The target is nucleoid-associated protein DD384_02910, from the Terrabacteria group: MNQMQQMLQQAQKMQRQLQKAHAELDTKEFTVEKAGLVTVVLTGDKKVKSISIDKDALNPDDAEMVQDTIIAAINEAIDQITEANNKIDEEITGRSGGLF

The starting antibody Fv, with VH and VL each numbered sequentially: VH: DVQLQESGPSLVKPSQTLSLTCSVTGDSISSGLWSWIRKFPGNRLEYMGYVSSSGATYYNPSLKSRISITRDTSKNQYYLDLNSVTTEDTATYYCANYGGDYWGQGTLVTVSA VL: DIVLTQSPATLSVTPGNSVSLSCRASQSVSYDLHWYQQKSHESPRLLIKAAKYRLSGIPSRFSGSGSGTDFTLSINSVETEDFGMYFCQQSSSRNRTFGGGTKLEIK

Backbone model:
């Protein structure tokens, strides 16, 4: 087997390893609690599984703050998912952040 | 009615690993986020990190790779390992839920030759 | 890191008088600022979360205010059981930090 064929086989193996690792991550839960008021749980495929809001914040005067807190919590969870995906890519390819 | 209880050695020698257990009752650690905090002599509090129900962790950068927080959901316990301790790691160690509603009573760990 | 500066370091007060404790953040933490009480030989006790939300079982003489960088814990008519350490803590970043504390002591 020549060097070109070995490199192609290694690239195909790496692609399969990446697909498997990302599929595993898609089912993992990422939990973020913000301000002691909001807890969100996302799965690694960036779907929101649950949102929990402290009942003391459920009043008309705090509605905008609660909305902003939910947004911040979801965005932080998405950032953690992105970081986890980047770490998978780095571990399997040996490259730091280069695939995104 | 959630209760947290720290357990482990009260004396650790320099360069060894400090290992503590937090036992949780009245709630399941299979959900939520679970933390370690320490209080140094002189009333300085330091947040050390947390572990989630999925096993995902966050660690204070000041502790770098010396710290490990793990959990065992079947025992409803989570753990702190702090490697390569020095006398500067002498502190009262607390486990707490992430929100800070529930704290253990704390355990003093002295690092001394 | 977000530095929280508490002032004064020590506050001497006669029971019955009211006090205000200050916590100033080195950058905006929005409303992600929490207040703890710690008495001698006890664990920290969360009093106020998210700047203004008093936890169940905390006496109404405790109140919190502020947002952004400047926060205040107020204790109306201090009682003898209130003496001890008070800490602010931010959770705006994952690297949570505590203030240096204010010691509330009897005058």
């Amino acid at each position: 087997m020549n060097q070109m064929q070995q490199m192609l086989q290694q690239a195909q193996k790496m692609q399969r390893q990446l697909q498997k690792a990302h599929a595993e991550l898609d089912t993992k839960e990422f939990t973020v609690e913000k301000a002691g008021l909001v807890t969100v749980v996302l799965t690694g495929d960036k779907k929101v599984k649950s949102i929990s809001i402290d009942k003391d914040a459920l009043n008309p005067d705090d509605a905008e703050m609660v909305q902003d807190t939910i947004i911040a919590a979801i965005n932080e969870a998405i950032d953690q998912i992105t970081e986890a995906n980047n770490k998978i890519d780095e571990e399997i390819t040996g490259r730091s952040g280069g695939l995104f | 009615d959630v209760q947290l209880q720290e357990s482990g050695p009260s004396l650790v020698k320099p360069s060894q690993t400090l290992s503590l257990t937090c036992s949780v009752t009245g709630d399941s650690i299979s959900s939520g986020l679970w933390s370690w905090i320490r209080k140094f002599p002189g009333n300085r509090l330091e947040y050390m990190g947390y572990v989630s129900s999925s096993g995902a962790t966050y660690y204070n950068p000041s502790l770098k790779s010396r710290i490990s927080i793990t959990r065992d959901t079947s025992k409803n316990q989570y753990y702190l390992d702090l490697n390569s301790v020095t006398t500067e790691d002498t502190a009262t160690y607390y486990c707490a839920n992430y929100g800070g509603d529930y704290w253990g009573q704390g355990t003093l760990v002295t690092v001394s030759a | 890191d977000i530095v929280l500066t508490q002032s004064p370091a020590t506050l001497s007060v006669t029971p019955g008088n009211s006090v205000s404790l200050s916590c100033r953040a080195s950058q905006s933490v929005s409303y992600d600022l929490h207040w703890y009480q710690q008495k001698s030989h006890e664990s920290p006790r969360l009093l106020i979360k998210a700047a203004k939300y008093r936890l169940s079982g905390i006496p109404s003489r405790f109140s919190g205010s502020g947002s952004g960088t400047d926060f205040t814990l107020s204790i109306n008519s201090v009682e003898t059981e209130d003496f001890g350490m008070y800490f602010c803590q931010q959770s705006s970043s994952r690297n949570r930090t505590f203030g240096g504390g204010t010691k509330l002591e009897i005058k």

Every structure and outcome here comes from computation, with nothing measured at the bench.

## Trial 1: Three tyrosines

VH Tyr98 rests against target Glu33. VL Tyr31 touches target Ala35 and Met65 and hydrogen-bonds to Thr69, while VL Tyr53 covers target Leu37, Asp56, Ala57 and Met65 and hydrogen-bonds to Asp62. Do VH Y98R, VL Y31T and VL Y53V together increase binding, decrease it or leave it unchanged?

Predicted binding decreases sharply, and no reliable pose emerges. Losing so much aromatic surface is a plausible cause, though no single mutation can be blamed. The starting Fv remains the working design.

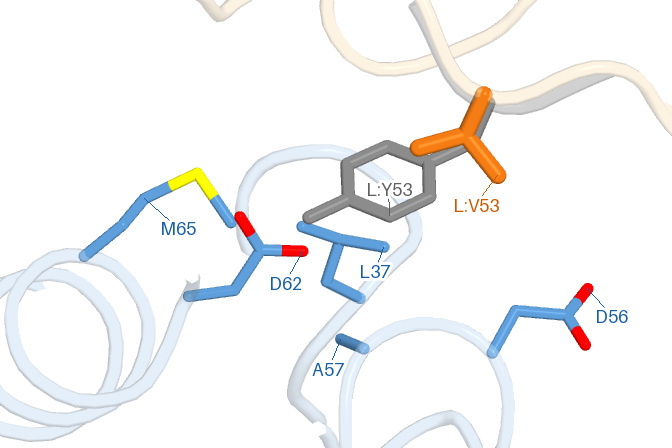
VL Y53V overlaid on the earlier pose, with the old side chain gray, the new one orange, and target Leu37, Asp56, Ala57, Asp62 and Met65 blue. The close-ups each come from a single predicted structure, whose polar contacts are dashed; the text goes by what most predictions agree on, which may be fewer bonds.

## Trial 2: A longer acid

VH Asp101 has no steady contact with the target. Does VH D101E leave binding intact?

Yes, predicted binding is essentially untouched. Glutamate keeps the charge and finds no lasting partner either, which probably explains why. The working design stays.

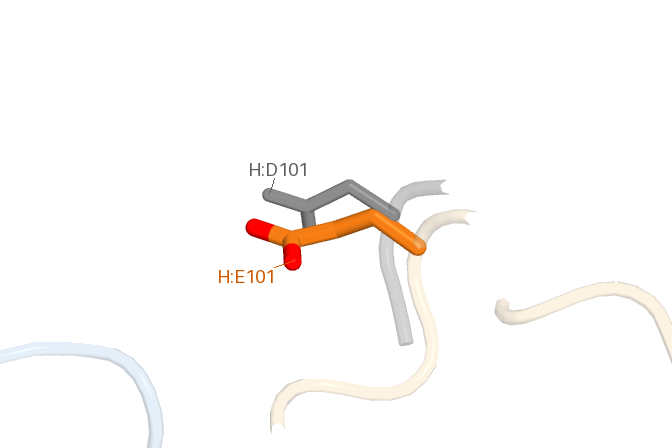
VH D101E, with no target residue near enough to draw.

## Trial 3: Lysine at VL 53

VL Tyr53 lies across target Leu37, Asp56, Ala57 and Met65, hydrogen-bonded to Asp62. Is VL Y53K a gain-of-affinity mutation?

No, predicted affinity falls steeply, and the binder cannot be placed with confidence. Lysine could pair with the nearby aspartates, but charge apparently cannot replace a broad ring over leucine and methionine. Tyrosine stays.

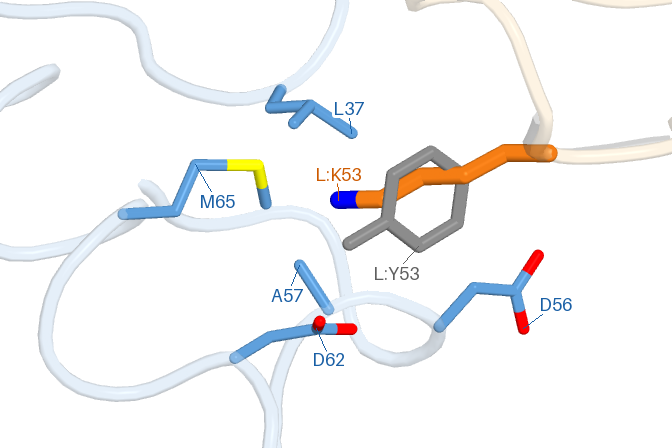
VL Y53K overlaid on the earlier pose, beside target Leu37, Asp56, Ala57, Asp62 and Met65.

## Trial 4: Both CDR3 loops

VL Ser92 hydrogen-bonds through its backbone to target Lys34, while VH Asp101 and VL Arg96 make no steady target contact. With VH D101E, VL S92F and VL R96P, would the complex be more or less stable?

More stable, by prediction, and all three enter the working design. VL Phe92 keeps the backbone bond and the other two gain no lasting partner, so the contacts do not explain the gain. Since VH D101E alone was neutral, a change in CDR-L3 shape is one possibility.

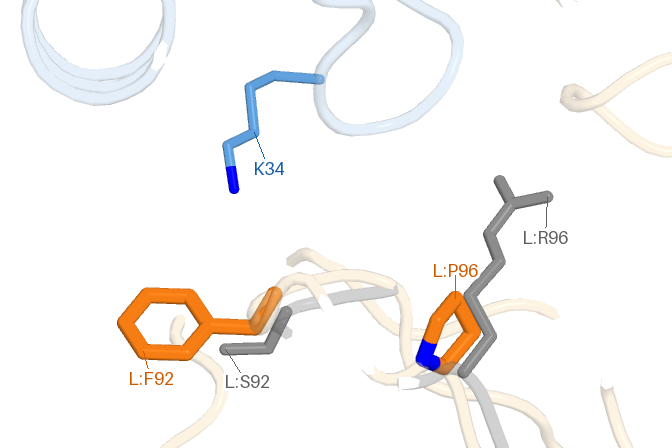
VL S92F and VL R96P, with target Lys34.

## Trial 5: A tyrosine and two arginines

In the working design, VH Leu33 meets target Thr31, VH Tyr98 meets target Glu33, and VL Tyr31 meets target Met65. What is the verdict on VH L33Y, VH Y98R and VL Y31R?

Unfavorable: predicted binding is much weaker, and the set is dropped. There is no trustworthy pose to inspect, but flexible, charged arginines may be poor substitutes for flat rings.

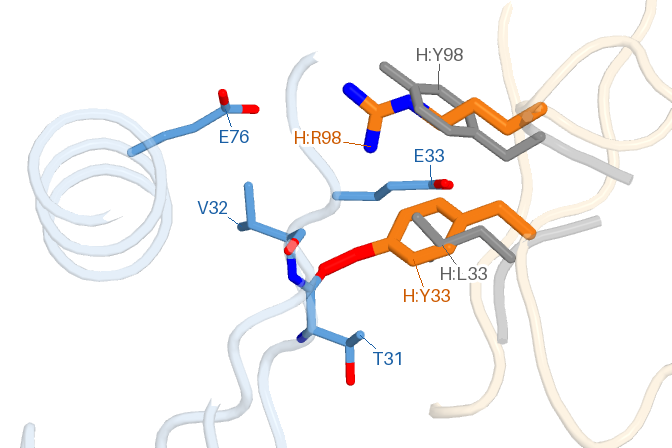
VH L33Y and VH Y98R, with target Thr31, Val32, Glu33 and Glu76.

## Trial 6: Redistributing bulk

VH Ser54 touches target Glu29 and hydrogen-bonds to its backbone. VL Tyr31 meets target Met65, and VL Ala50 sits against target Ala35 and Leu37. Does binding rise, fall or hold with VH S54K, VL Y31L and VL A50Y?

Computed binding falls a long way, leaving no dependable pose, and none is kept. Tyrosine may not fit where alanine sat, although either of the other mutations could be responsible.

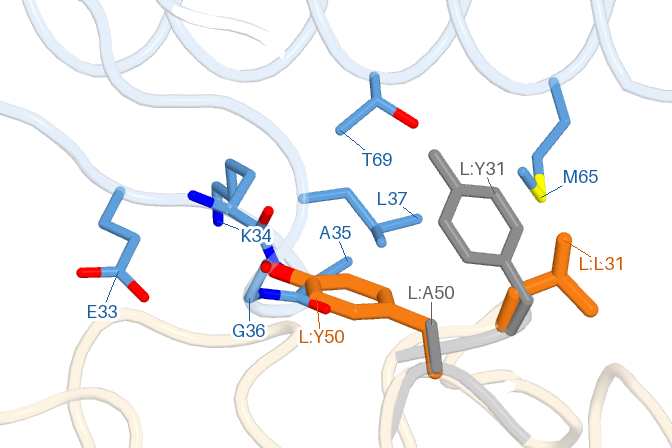
VL A50Y and VL Y31L overlaid on the earlier pose, near target Ala35, Leu37, Met65 and Thr69.

## Trial 7: Two rings and a charge

VH Tyr50 has no steady target contact, VH Tyr98 leans on target Glu33, and VL Asp32 touches target Ala35 and hydrogen-bonds to its backbone. Do VH Y50I, VH Y98M and VL D32N leave binding intact?

No, they impair predicted binding and are set aside. VH Ile50 remains unengaged and VL Asn32 preserves the aspartate's contacts, but VH Met98 only grazes target Glu33. That lost packing may outweigh a new backbone hydrogen bond from VH Gly99 to target Glu33 and new contact between VL Lys49 and target Leu37.

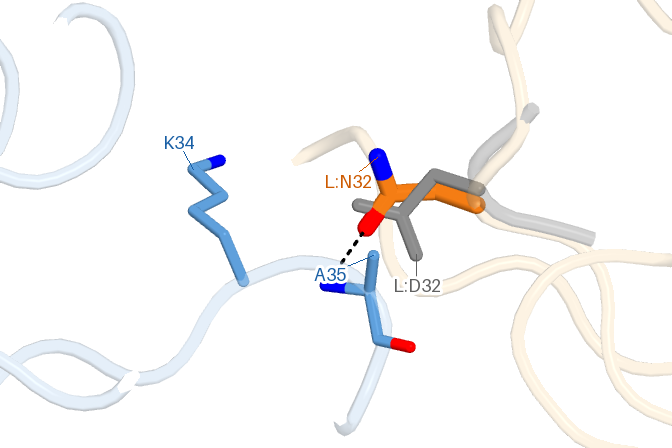
VL D32N, with target Lys34 and Ala35.

## Trial 8: Polar side chains in VL

VL Lys49 touches target Gly36, hydrogen-bonds to its backbone and forms a salt bridge with target Asp54. VL Ala50 meets target Ala35 and Leu37, and VL Tyr31 meets target Met65. Do VL Y31E, K49N and A50S gain affinity?

No, they greatly reduce modelled affinity and are discarded. No convincing pose remains, perhaps because a salt bridge and nonpolar packing are removed together.

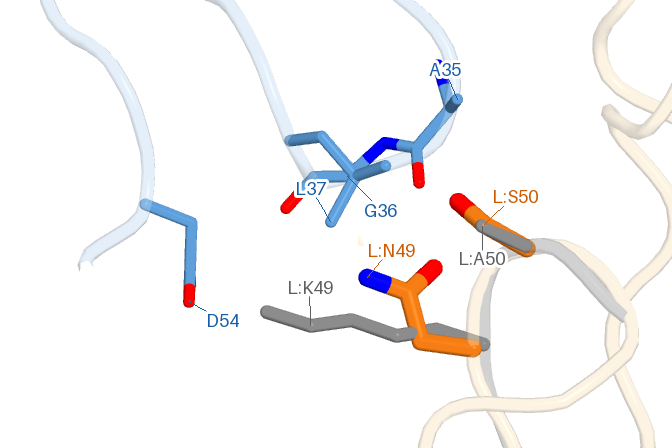
VL K49N and VL A50S overlaid on the earlier pose, with target Ala35, Gly36, Leu37 and Asp54.

## Trial 9: Rearranging rings

VH Tyr98 contacts target Glu33. VL Asp32 and His34 both touch target Ala35, with the aspartate hydrogen-bonded to its backbone. Would VH Y98F, VL D32Y and VL H34N make the complex more or less stable?

About equally stable in the prediction, so the working design stands. VH Phe98 still covers target Glu33, and VL Tyr32 touches target Ala35 and Thr69, hydrogen-bonding to the latter. VL Asn34 and Ala50 lose contact with target Ala35, so gains and losses may cancel.

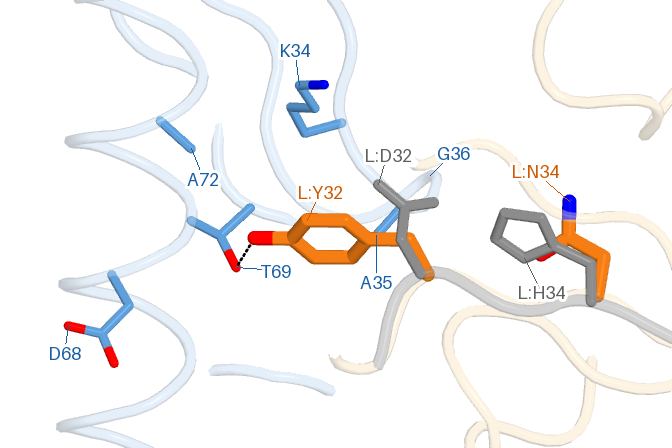
VL D32Y and VL H34N, near target Lys34, Ala35, Gly36 and Thr69.

## Trial 10: A framework proline

VL Lys49 reaches from the framework to target Gly36 and Asp54. What is the verdict on VL K49P alone?

Unfavorable: far weaker predicted binding, with no reliable placement, so lysine stays. Proline can supply neither the salt bridge nor the hydrogen bond, and it may also distort the backbone.

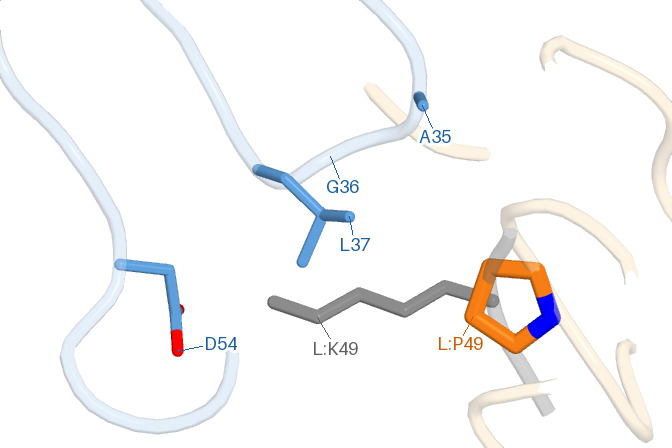
VL K49P, with target Ala35, Gly36, Leu37 and Asp54.

## Trial 11: Glycine in CDR-H2

VH Ser53 only brushes target Thr31. Is binding increased, decreased or unchanged by VH S53G?

Increased, as computed, and the mutation joins the working design. Glycine makes no steady target contact, so the contacts offer no explanation. Its backbone freedom may help the loop settle.

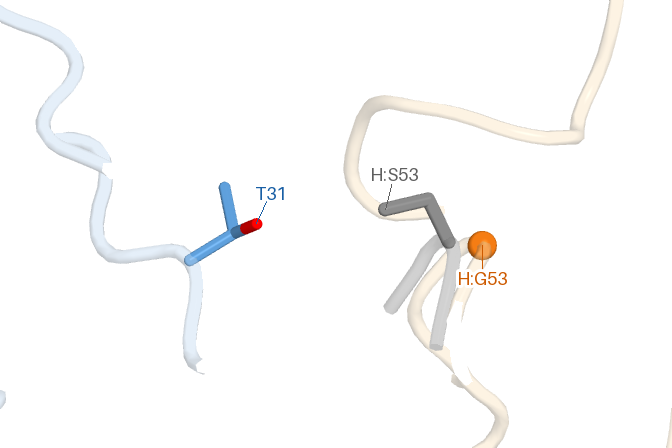
VH S53G, with target Thr31.

## Trial 12: A hydroxyl in CDR-L3

VL Phe92 holds target Lys34 through a backbone hydrogen bond. Does VL F92Y leave binding intact?

Yes, modelled binding is about the same, and phenylalanine stays. The bond persists, and VH Leu33 picks up contact with target Glu33. The hydroxyl probably matters little because this position binds through its backbone.

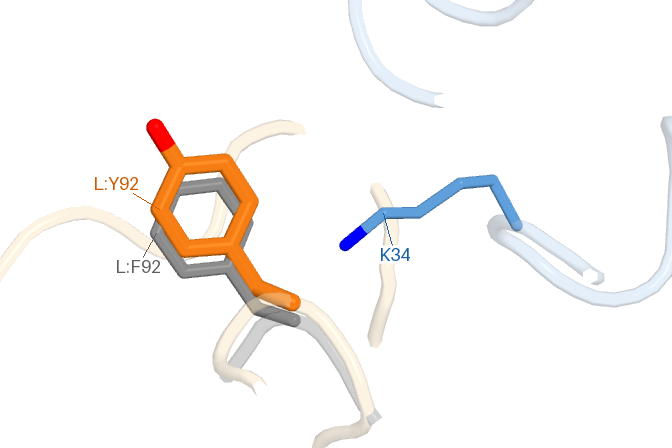
VL F92Y, with target Lys34.

## Trial 13: A glutamine and two histidines

VH Leu33 touches target Thr31, VH Ser54 hydrogen-bonds to the backbone of target Glu29, and VL Lys49 engages target Gly36 and Asp54. Do VH L33Q, VH S54H and VL K49H improve affinity?

No, predicted affinity drops heavily, and none is adopted. VH Gln33 merely skims the target, VH His54 shifts to target Phe30, and VH Tyr98 loses target Glu33. VL His49 touches target Gly36 and Leu37 and hydrogen-bonds to the Ala35 backbone, but makes no salt bridge. The new contacts seem too weak to replace the old.

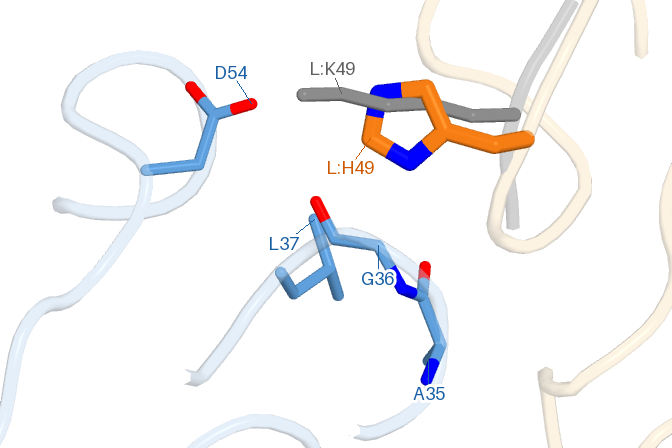
VL K49H, with target Ala35, Gly36, Leu37 and Asp54.

## Trial 14: Serine at VH 56

VH Ala56 scarcely reaches target Lys28. With VH A56S, would the complex be more or less stable?

About equally stable, by prediction, so alanine stays. Serine only grazes target Lys28 and Glu29 and is probably too short to add useful packing.

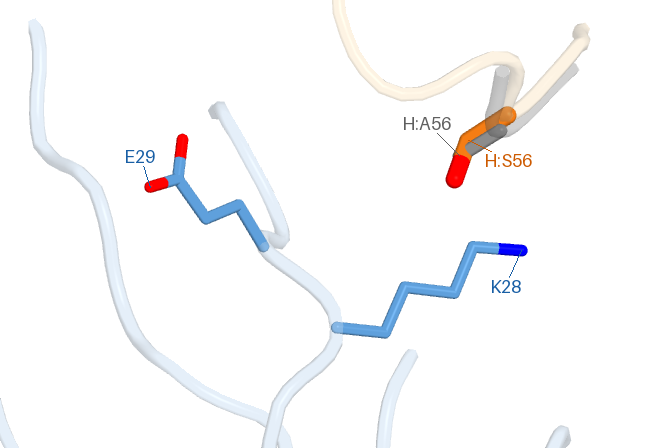
VH A56S, with target Lys28 and Glu29.

## Trial 15: Isoleucine at VH 56

VH Ala56 still makes only glancing contact with target Lys28. What is the verdict on VH A56I?

Favorable: predicted binding is stronger, and the working design takes it. Isoleucine settles against target Lys28 and Phe30, likely burying nonpolar surface that alanine and serine cannot reach.

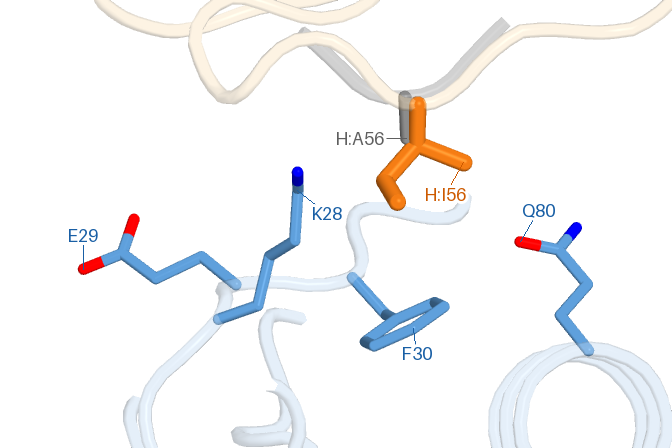
VH A56I, with target Lys28, Glu29, Phe30 and Gln80.

## Trial 16: Valine at VL 50

VL Ala50 lies against target Ala35 and Leu37. Does VL A50V increase binding, decrease it or leave it unchanged?

Predicted binding decreases, and alanine is retained. Valine keeps those neighbors and adds target Gly36, but its branched side chain probably crowds a spot that is already filled.

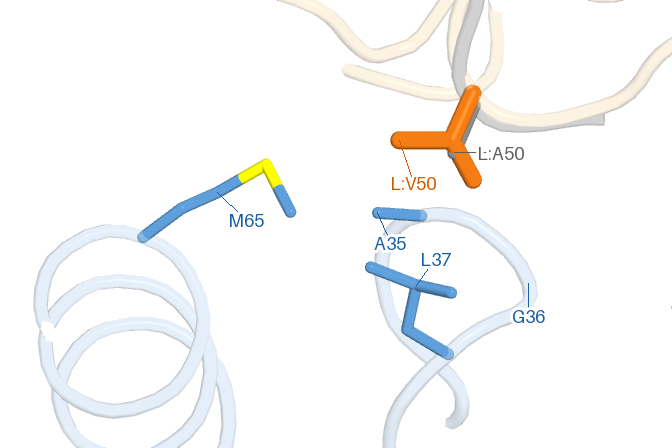
VL A50V, with target Ala35, Gly36, Leu37 and Met65.

## Trial 17: Glutamine in CDR-L3

VL Ser91 lightly touches target Lys34 and Ala35. Does VL S91Q leave binding intact?

Yes, computed binding is essentially unchanged, and serine stays. Glutamine brushes only target Lys34, suggesting that neither side chain contributes much.

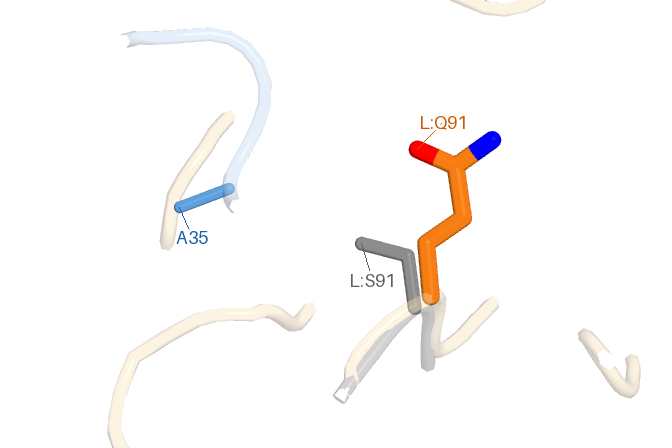
VL S91Q, with target Ala35.

## What the target wants

The best design comes from trial 15 and is predicted to bind far better than the start. It carries VH S53G, A56I and D101E with VL S92F and R96P: VH: DVQLQESGPSLVKPSQTLSLTCSVTGDSISSGLWSWIRKFPGNRLEYMGYVSGSGITYYNPSLKSRISITRDTSKNQYYLDLNSVTTEDTATYYCANYGGEYWGQGTLVTVSA VL: DIVLTQSPATLSVTPGNSVSLSCRASQSVSYDLHWYQQKSHESPRLLIKAAKYRLSGIPSRFSGSGSGTDFTLSINSVETEDFGMYFCQQSFSRNPTFGGGTKLEIK

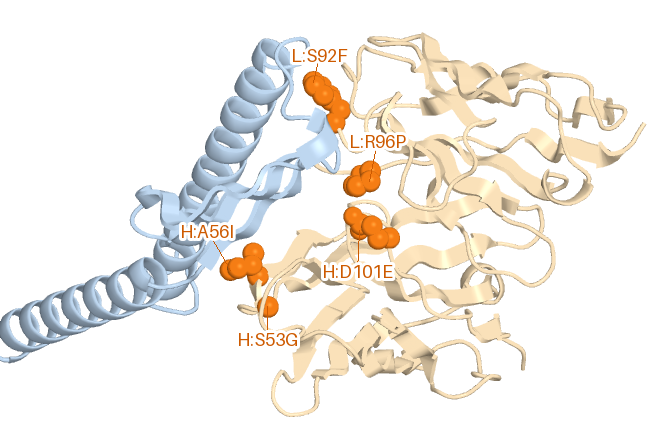
The final complex, with the target pale blue, the binder pale orange and side chains that differ from the start as orange spheres.

The predictions favor a close fit around target Ala35 to Leu37. That means tyrosine at VL 53, covering target Leu37 and Met65 and hydrogen-bonding to Asp62; lysine at VL 49, reaching target Gly36 and Asp54; and a small alanine at VL 50. Modelled salt bridges from VL Lys52 to target Asp62 and from VL Arg94 to target Glu76 and Glu83 flank this patch, though no trial tests them.

In CDR-H2, the predictions favor glycine at VH 53 and a larger nonpolar residue at VH 56, against target Lys28 and Phe30. They also lean toward rings at VH 98 and VL 31, toward keeping VH Leu33 and Ser54, and toward VL Phe92 with Pro96, though that support comes from combined mutations. VH Glu101 shows no benefit alone and ends up near the like-charged target Glu33.

They disfavor enlarging VL Ala50, giving up the VL Lys49 salt bridge, and exchanging interface tyrosines for charged residues, even where an opposite charge lies nearby on the target.